# Design review of a nanobody against CbpM

The target was the bacterial chaperone modulatory protein CbpM.

Target sequence: MVHRYFRLEEVLRDLEVDREFVRVLEVEEIIHPKLSSEGETVLSAEDVERVRLARVLMRELEVNLPGVEVVLHLREELLSLQRQFGEILEQLVQELRKELSRR

Starting nanobody, numbered sequentially along the chain: QVQLVESGGGSVQAGGSLRLSCAASGYTLDNNLVAWFRQAPGKGDERVAVILVSLVITNYADSVKGRFTISQDNAKNTVYLQMNSLKPEDTALYYCASKDVLLGGRGRYNWGQGTQVTVSS

Structure prediction before any mutation:
């Protein structure tokens, strides 16, 4: 997967959030903005996804900020488990192919 | 091709119950925000319930809290609105809408055409 960074101004415009919203997420350590070599604030793709989901959770579903942290953590843990399961299945398929090739 | 279809509306006496269905075809409701809206005569639209399908996170308008329940059946690609303890004030055209939350603020709602609910005194 290609790692990408997004300029803060693009994120604010594209996700229709203001700078204060992003600052709140930064203060709570939900996201970790970085500075580019040109001195601009940038967000990783992961942090952009966190901003996007936080907006939906807070604005549409009235989840408070501690709840947002829990939801984001649990979702990421679920995605990690799905990835691990996929890796195990791939290994099992490779082992089965190897066994069938011996016959 | 993409479509939302509501069903389950009808007439019921006050205190009764109805269950509305909102079935999607042509796309999956995964990663969608699905909401039920209602429009009563002479009033604007009210969003009565919403669910973020992937995480099963819900919210309700104060007017229906404790009486209405939104739920989902992913195998049937369907969202439900269980309406209990119905009041004449709940009389409205009910319709569902979905929005893909991966598109951020640019996603458009897909709308159903609605199903009428009438609650008699």
């Amino acid at each position: 997967m290609v790692h990408r960074y997004f300029r803060l101004e693009e994120v604010l415009r594209d996700l229709e959030v203001d700078r204060e919203f992003v600052r709140v997420l930064e203060v709570e350590e939900i996201i970790h903005p970085k500075l580019s070599s040109e001195g601009e604030t940038v967000l990783s793709a992961e942090d952009v996804e966190r901003v996007r989901l936080a907006r939906v959770l807070m604005r549409e579903l009235e989840v408070n900020l501690p709840g947002v942290e829990v939801v984001l953590h649990l979702r990421e843990e679920l995605l990690s488990l799905q990835r691990q399961f996929g890796e195990i299945l791939e290994q099992l398929v490779q082992e089965l192919r190897k066994e069938l090739s011996r016959r | 091709q993409v479509q939302l279809v509501e069903s389950g509306g009808g007439s019921v006496q006050a205190g009764g119950s109805l269950r509305l269905s909102c079935a999607a075809s042509g796309y999956t409701l995964d990663n969608n925000l699905v909401a039920w809206f209602r429009q009563a005569p002479g009033k604007g639209d009210e969003r009565v319930a919403v669910i973020l399908v992937s995480l099963v996170i819900t919210n309700y308008a104060d007017s229906v809290k404790g009486r209405f329940t939104i739920s989902q059946d992913n195998a049937k690609n369907t969202v439900y609105l269980q309406m209990n303890s119905l009041k004449p004030e709940d009389t409205a055209l009910y319709y569902c809408a979905s929005k893909d939350v991966l598109l951020g603020g640019r996603g458009r709602y897909n709308w159903g055409q609605g199903t009428q609910v009438t609650v008699s005194s």

The structures and binding effects described here were all computed, and none was measured at the bench.

Variant 1. Aspartate in place of the binder's Val50, in CDR2, was predicted to diminish binding. Valine had packed against the target's Leu61, and without it the nanobody found no reliable placement. A charged carboxylate was probably a poor partner for that hydrophobic surface. The starting design remained the parent sequence.

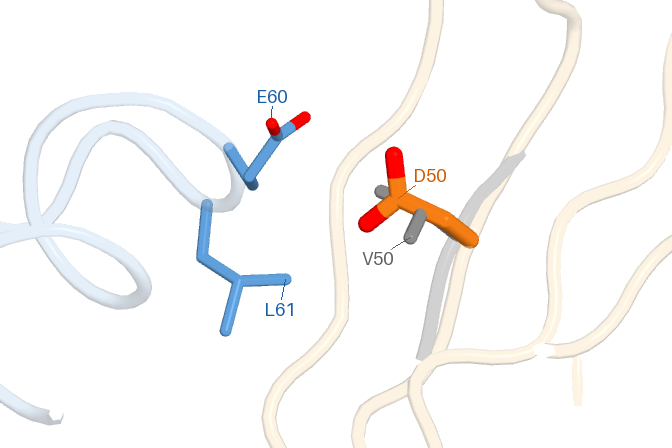
Aspartate in place of Val50, overlaid on the parent's pose near target Glu60 and Leu61, with the old side chain in gray, the new one in orange and target residues in blue. Dashes in these pictures mark polar contacts in a single prediction; the text goes by what most predictions agree on, which may be fewer bonds.

Variant 2. Aspartate in place of Leu52 and serine in place of Asn59, both in CDR2, with serine in place of CDR3 Gly105, were together predicted to diminish binding. Leu52 and Asn59 had rested on target Leu61, and Asn59 had also hydrogen-bonded to target Glu62. Gly105 had only grazed the target. The new pose was uncertain, so lost packing on Leu61 was a plausible but untested explanation.

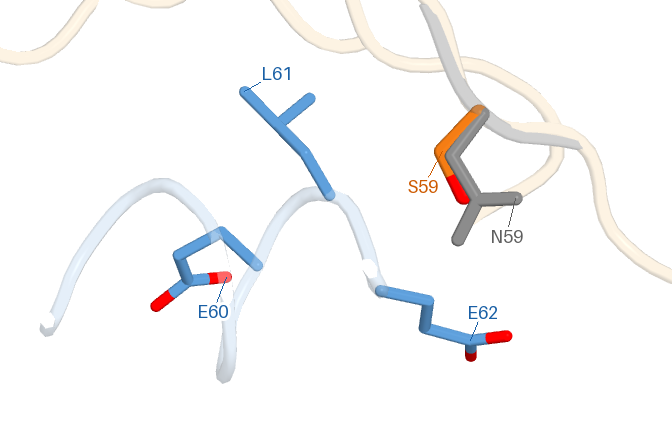
Serine in place of Asn59, overlaid on the parent's pose beside target Glu60, Leu61 and Glu62.

Variant 3. With phenylalanine in place of CDR2 Leu55, predicted binding diminished. The leucine had only brushed target Leu53 and Val71, yet this single mutation left the complex without a dependable pose. Such light contacts did not explain the loss.

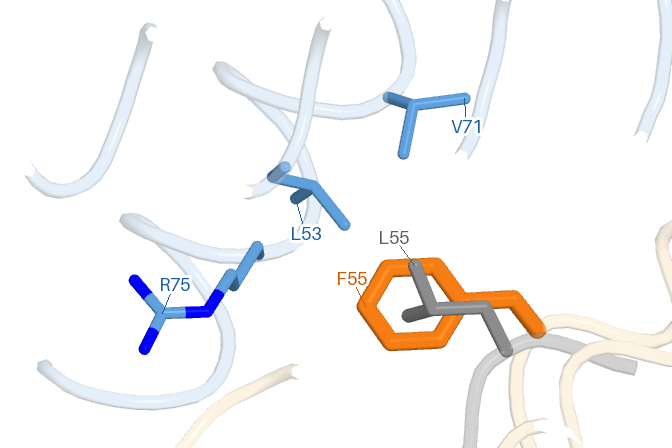
Phenylalanine in place of Leu55, with target Leu53, Val71 and Arg75.

Variant 4. Tyrosine in place of Asn59, this time alone, was predicted to diminish binding. Asparagine had lain against target Leu61 and Glu62 and hydrogen-bonded to the latter, whereas the variant had no trustworthy pose. A compact amide may have suited this partly polar spot better than a large ring.

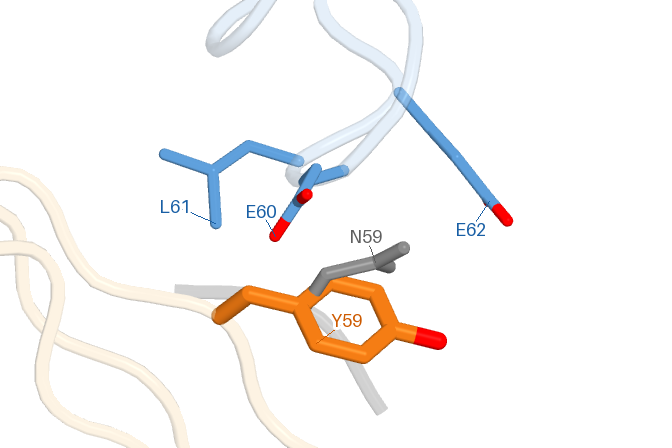
Tyrosine in place of Asn59, near target Glu60, Leu61 and Glu62.

Variant 5. Aspartate in place of Leu52, tyrosine in place of CDR2 Ile57 and lysine in place of Gly105 diminished predicted binding. Leu52 and Ile57 had both covered target Leu61, with Ile57 also reaching target Val71. The variant could not be placed with confidence. Charge and bulk on this hydrophobic patch were likely liabilities, although the three mutations could not be separated.

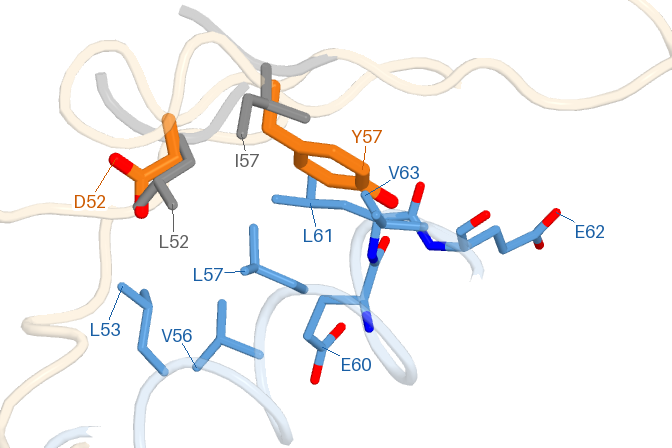
Tyrosine in place of Ile57 and aspartate in place of Leu52, overlaid on the parent's pose near target Val56, Leu57 and Leu61.

Variant 6. Two CDR3 mutations, tyrosine in place of Gly105 and phenylalanine in place of Arg106, were predicted to diminish binding. Arginine had formed a salt bridge with target Asp14, which an uncharged ring could not reproduce. No clear pose emerged, and either that lost pairing or the added bulk at position 105 could have been responsible.

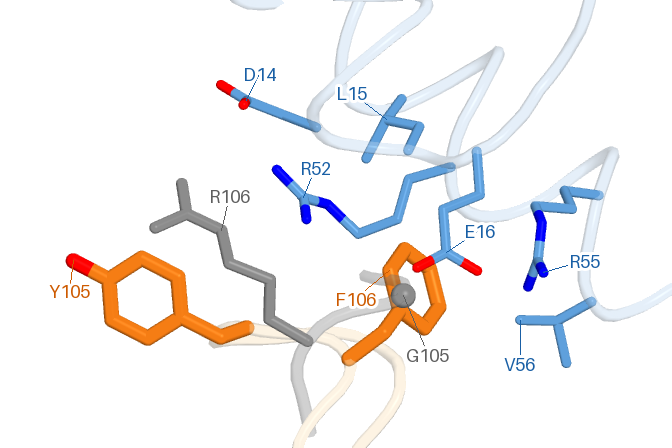
Phenylalanine in place of Arg106 and tyrosine in place of Gly105, near target Asp14, Leu15, Glu16 and Arg55.

Variant 7. Tyrosine in place of CDR2 Thr58 and alanine in place of CDR3 Leu102 were predicted to boost binding. Position 58 barely met target Leu61 before or after, and position 102 went from a backbone hydrogen bond with target Arg52 to a glancing contact. Elsewhere, the binder's Leu52 gained packing on target Val56, while its Asn59 stopped packing on target Glu62. The benefit may have come from a small shift in how the loops sat, but neither mutation could be credited alone. This variant became the parent sequence.

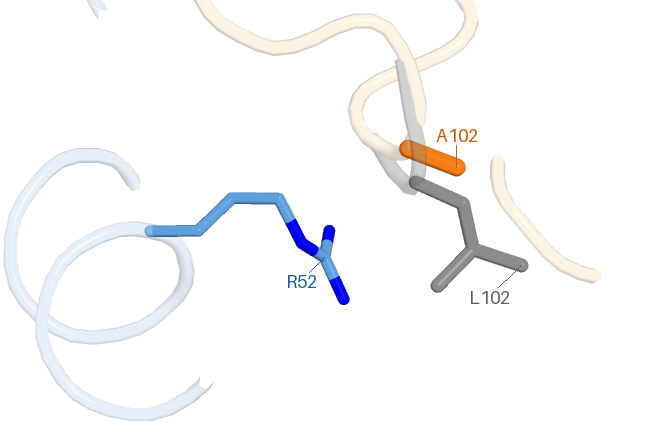
Alanine in place of Leu102, beside target Arg52.

Variant 8. Aspartate in place of CDR1 Asn31, with phenylalanine in place of Leu103 and proline in place of Arg108 in CDR3, boosted predicted binding. Positions 31 and 108 had no consistent target contact in either design. Leu103 had brushed target Asp14, and phenylalanine also lightly reached target Leu15 and Arg52.

The clearer gains were nearby. The backbone of binder Gly104 hydrogen-bonded to target Arg55, while binder Arg106 bonded to the backbone of target Asp14 and packed on Leu15. The mutations may jointly have settled CDR3 into a better shape, and all three were carried into the parent sequence.

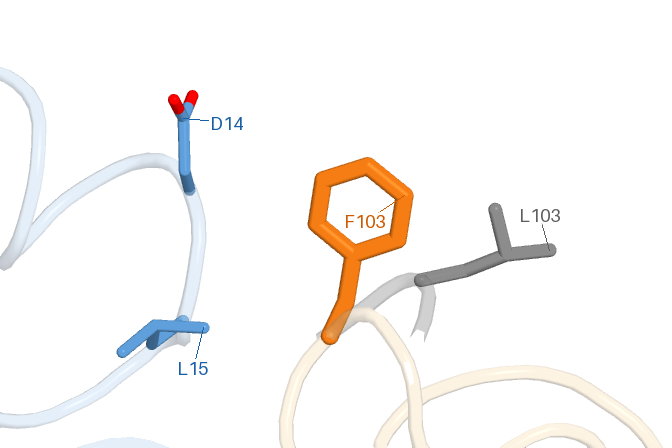
Phenylalanine in place of Leu103, with target Asp14 and Leu15.

Variant 9. Isoleucine in place of Leu52 and glutamate in place of Leu55 were predicted to diminish binding sharply. In the parent sequence, Leu52 had packed on target Val56 and Leu61, and Leu55 on target Arg75. Glutamate might have paired with that arginine, but no reliable pose formed. Isoleucine's different branching, the new charge or both may have disturbed the fit of CDR2.

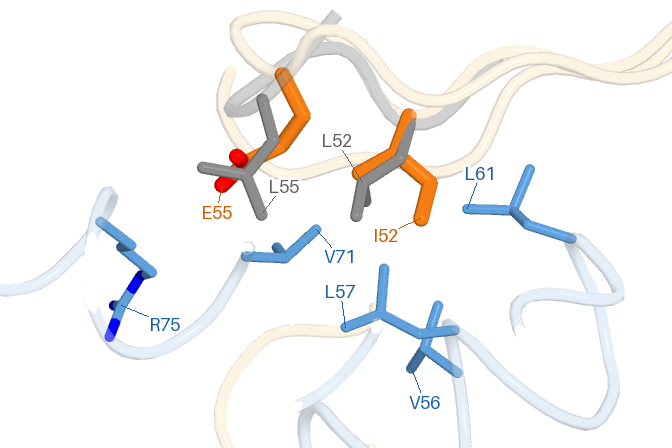
Glutamate in place of Leu55 and isoleucine in place of Leu52, overlaid on the parent's pose near target Val56, Leu61 and Arg75.

Variant 10. Tryptophan in place of Phe103 left predicted binding essentially unchanged. The larger ring packed on target Asp14, where phenylalanine had made only faint contacts with Asp14, Leu15 and Arg52. The position apparently had room for bulk without rewarding it, and the parent sequence kept phenylalanine.

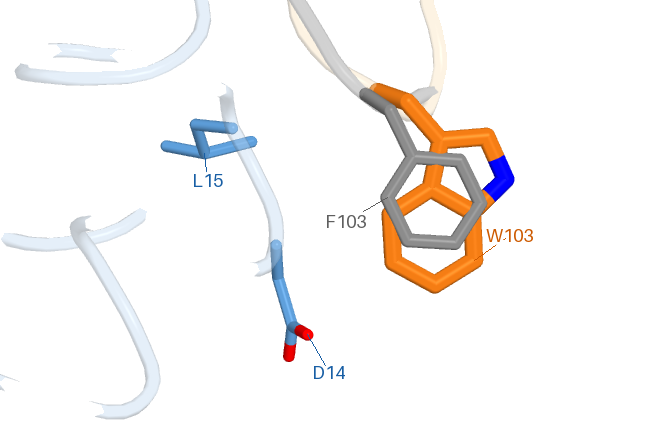
Tryptophan in place of Phe103, with target Asp14 and Leu15.

Variant 11. With lysine in place of CDR1 Leu33 and isoleucine in place of Leu52, predicted binding diminished greatly. Leu33 had packed on target Glu60 and Leu61, and Leu52 on target Val56 and Leu61. The pose became uncertain, giving no evidence that lysine could pair with Glu60. Isoleucine 52 was shared with variant 9, which made it a suspect, though it was never tested alone.

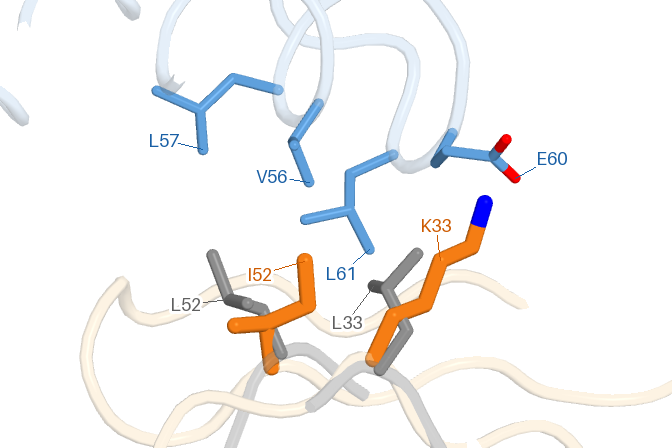
Lysine in place of Leu33 and isoleucine in place of Leu52, overlaid on the parent's pose near target Val56, Glu60 and Leu61.

Variant 12. Leucine in place of Ile57 and glutamate in place of Gly105 were predicted to diminish binding. Position 57 kept its packing on target Val71 but lost Leu61. Unlike the lightly touching glycine, Glu105 formed a salt bridge with target Arg59 and a backbone hydrogen bond to target Glu16, but it also lay against that residue's negative charge.

Binder Lys99 lost its salt bridge to target Glu60 and sat near the positive target Arg55. The hydrogen bonds from binder Gly104 to Arg55 and from binder Arg106 to the target's Asp14 backbone also disappeared. The new contacts seemingly did not pay for this disruption.

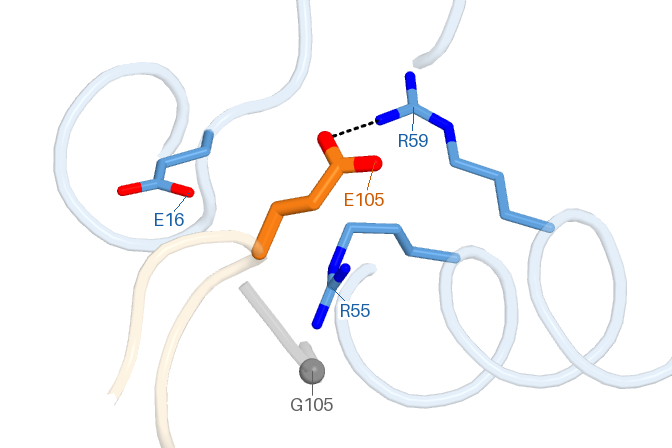
Glutamate in place of Gly105, with the parent overlaid on the variant's pose, near target Glu16, Arg55 and Arg59.

Variant 13. Tryptophan in place of Leu55, methionine in place of Ile57 and lysine in place of Arg106 diminished predicted binding. Tryptophan extended position 55's packing from target Arg75 to Leu53 and Val71. Methionine kept target Val71 but exchanged Leu61 for target Leu57. Lysine hydrogen-bonded to the target backbone at Arg13 as well as Asp14, but lacked arginine's salt bridge to target Glu16. Binder Asn59 also lost its bond to the backbone of target Leu61. The losses at Leu61 and Glu16 may have outweighed the broader packing.

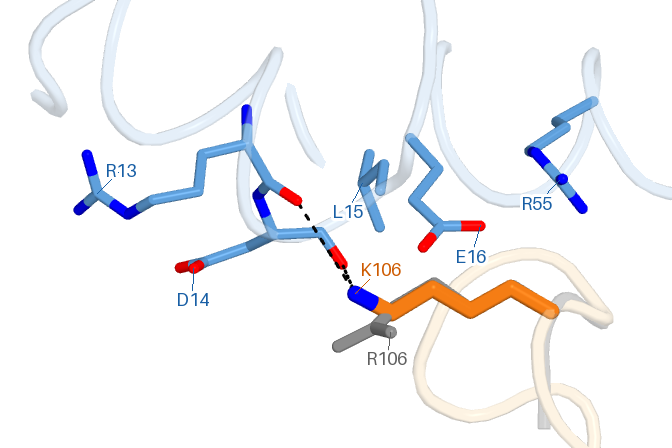
Lysine in place of Arg106, with target Arg13, Asp14, Leu15 and Glu16.

Variant 14. Methionine in place of Leu33, leucine in place of Ile57 and methionine in place of Asn59 were predicted to diminish binding substantially. All three original residues had contacted target Leu61, with Asn59 hydrogen-bonding to its backbone and to target Glu62. Methionine could not supply the amide's bonds, and no dependable pose remained. Reshaping several sides of the Leu61 contact at once probably spoiled the fit.

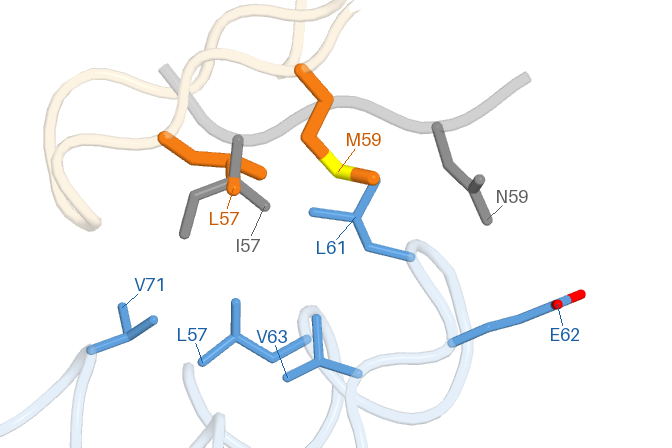
Leucine in place of Ile57 and methionine in place of Asn59, near target Leu61, Glu62 and Val71.

Variant 15. Valine in place of Leu33 was predicted to boost binding. The shorter side chain still packed on target Glu60 but no longer on Leu61. On the binder, framework Arg47 gained a salt bridge with target Glu62, Lys99 packed on target Glu60, and the Gly105 backbone hydrogen-bonded to target Arg55. Asn59 gave up its hydrogen bond to Glu62. Trimming this residue may have let the surrounding polar groups seat better. The variant became the parent sequence.

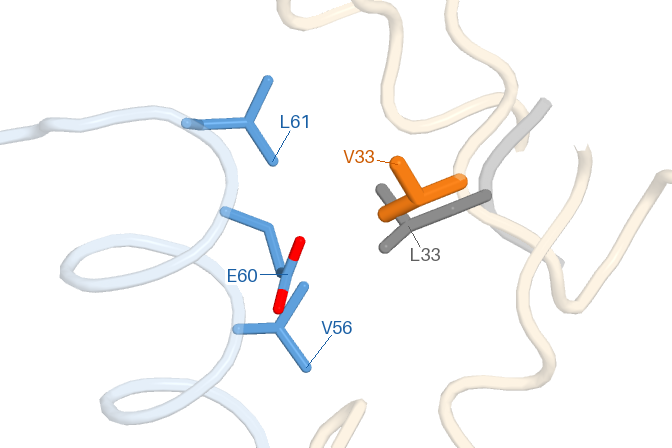
Valine in place of Leu33, with target Val56, Glu60 and Leu61.

Variant 16. Tyrosine in place of Leu52 and tyrosine in place of Arg106 greatly diminished predicted binding. Leu52 had packed on target Val56 and Leu61. Arg106 had bonded to the target's Asp14 backbone, packed on Leu15 and Glu16, and formed a salt bridge with Glu16. With both a hydrophobic and a charged contact altered and no clear pose left, the loss could not be assigned to either.

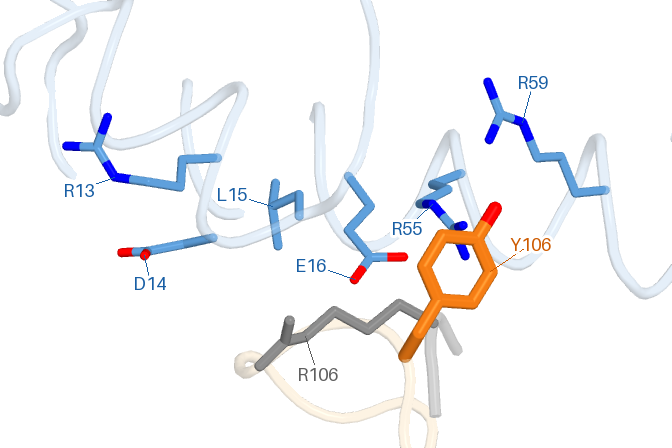
Tyrosine in place of Arg106, overlaid on the parent's pose near target Asp14, Leu15 and Glu16.

Variant 17. Phenylalanine in place of Leu52, isoleucine in place of Arg106 and arginine in place of CDR3 Tyr109 were predicted to diminish binding markedly. Several contacts were nevertheless gained. Phe52 added target Leu53 and Leu57 to the leucine's partners, Arg109 formed a salt bridge with target Glu60 where tyrosine had barely touched, and binder Val33 reached target Leu61. Ile106, however, only packed on target Glu16. The loss of arginine's salt bridge and hydrogen bond was a plausible cause, though not an isolated one.

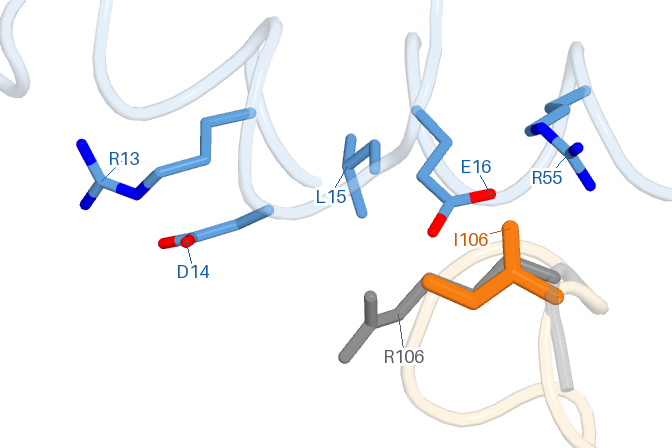
Isoleucine in place of Arg106, near target Asp14, Leu15 and Glu16.

Variant 18. With tyrosine in place of Val50, leucine in place of Ile51 and phenylalanine in place of Leu52, all in CDR2, predicted binding diminished steeply. Val50 and Leu52 had packed on target Leu61, which Ile51 had only skimmed. The variant had no reliable placement, perhaps because two rings crowded a space that had suited aliphatic side chains.

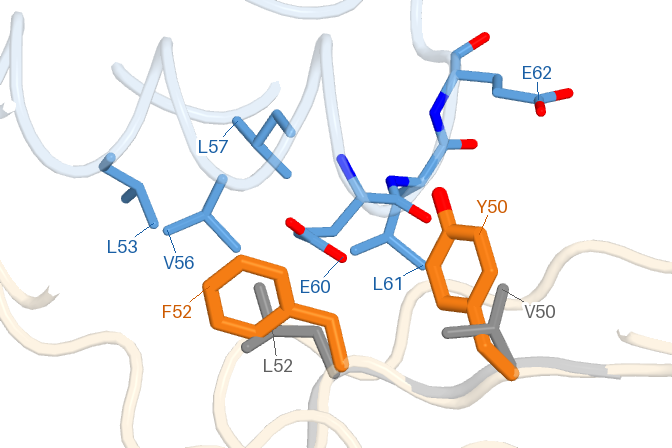
Phenylalanine in place of Leu52 and tyrosine in place of Val50, overlaid on the parent's pose near target Val56, Leu57 and Leu61.

Variant 15 was the best design overall. Relative to the start, it carried Asp31, Val33, Tyr58, Ala102, Phe103 and Pro108. Together these were predicted to boost binding greatly, although confidence in the modelled interface was only moderate.

Final sequence: QVQLVESGGGSVQAGGSLRLSCAASGYTLDDNVVAWFRQAPGKGDERVAVILVSLVIYNYADSVKGRFTISQDNAKNTVYLQMNSLKPEDTALYYCASKDVAFGGRGPYNWGQGTQVTVSS

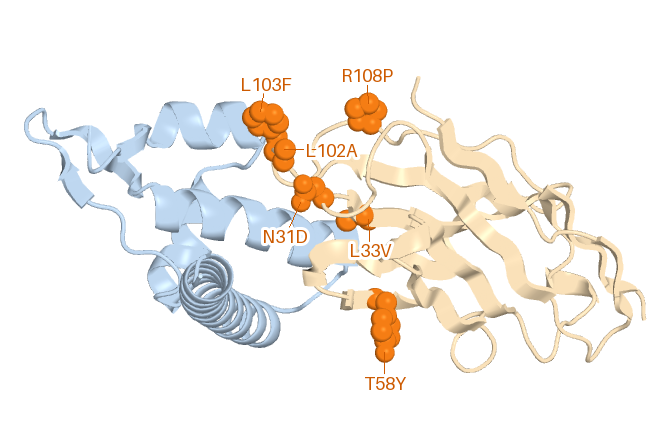
The whole final complex, with the target in pale blue, the binder in pale orange and side chains that differ from the start as orange spheres.

The predictions favored a binder that covered the target's hydrophobic patch with modest aliphatic side chains. Binder Val50, Leu52 and Ile57 surrounded target Leu61, with Leu52 and Val101 on target Val56, Ile57 on target Val71, and Leu55 on target Leu53 and Arg75. At position 33, against target Glu60, valine was preferred to leucine.

Around this patch, the predictions favored positive side chains facing the target's acids: binder Arg47 for Glu60 and Glu62, Lys99 for Glu60, and Arg106 for Glu16 and the Asp14 backbone. The binder's Asn59 amide bonded to the backbone of target Leu61. Its CDR3 backbone engaged target Arg52 through Val101, and target Arg55 through Gly104 and Gly105.

The clearest mutations to avoid, each tested alone, were aspartate at binder position 50, phenylalanine at 55 and tyrosine at 59. Every variant that replaced Leu52, Ile57, Gly105 or Arg106 also diminished predicted binding, though always alongside other mutations. Extra contacts did not by themselves help, and the predicted gains came from keeping the central residues while adjusting their neighbors.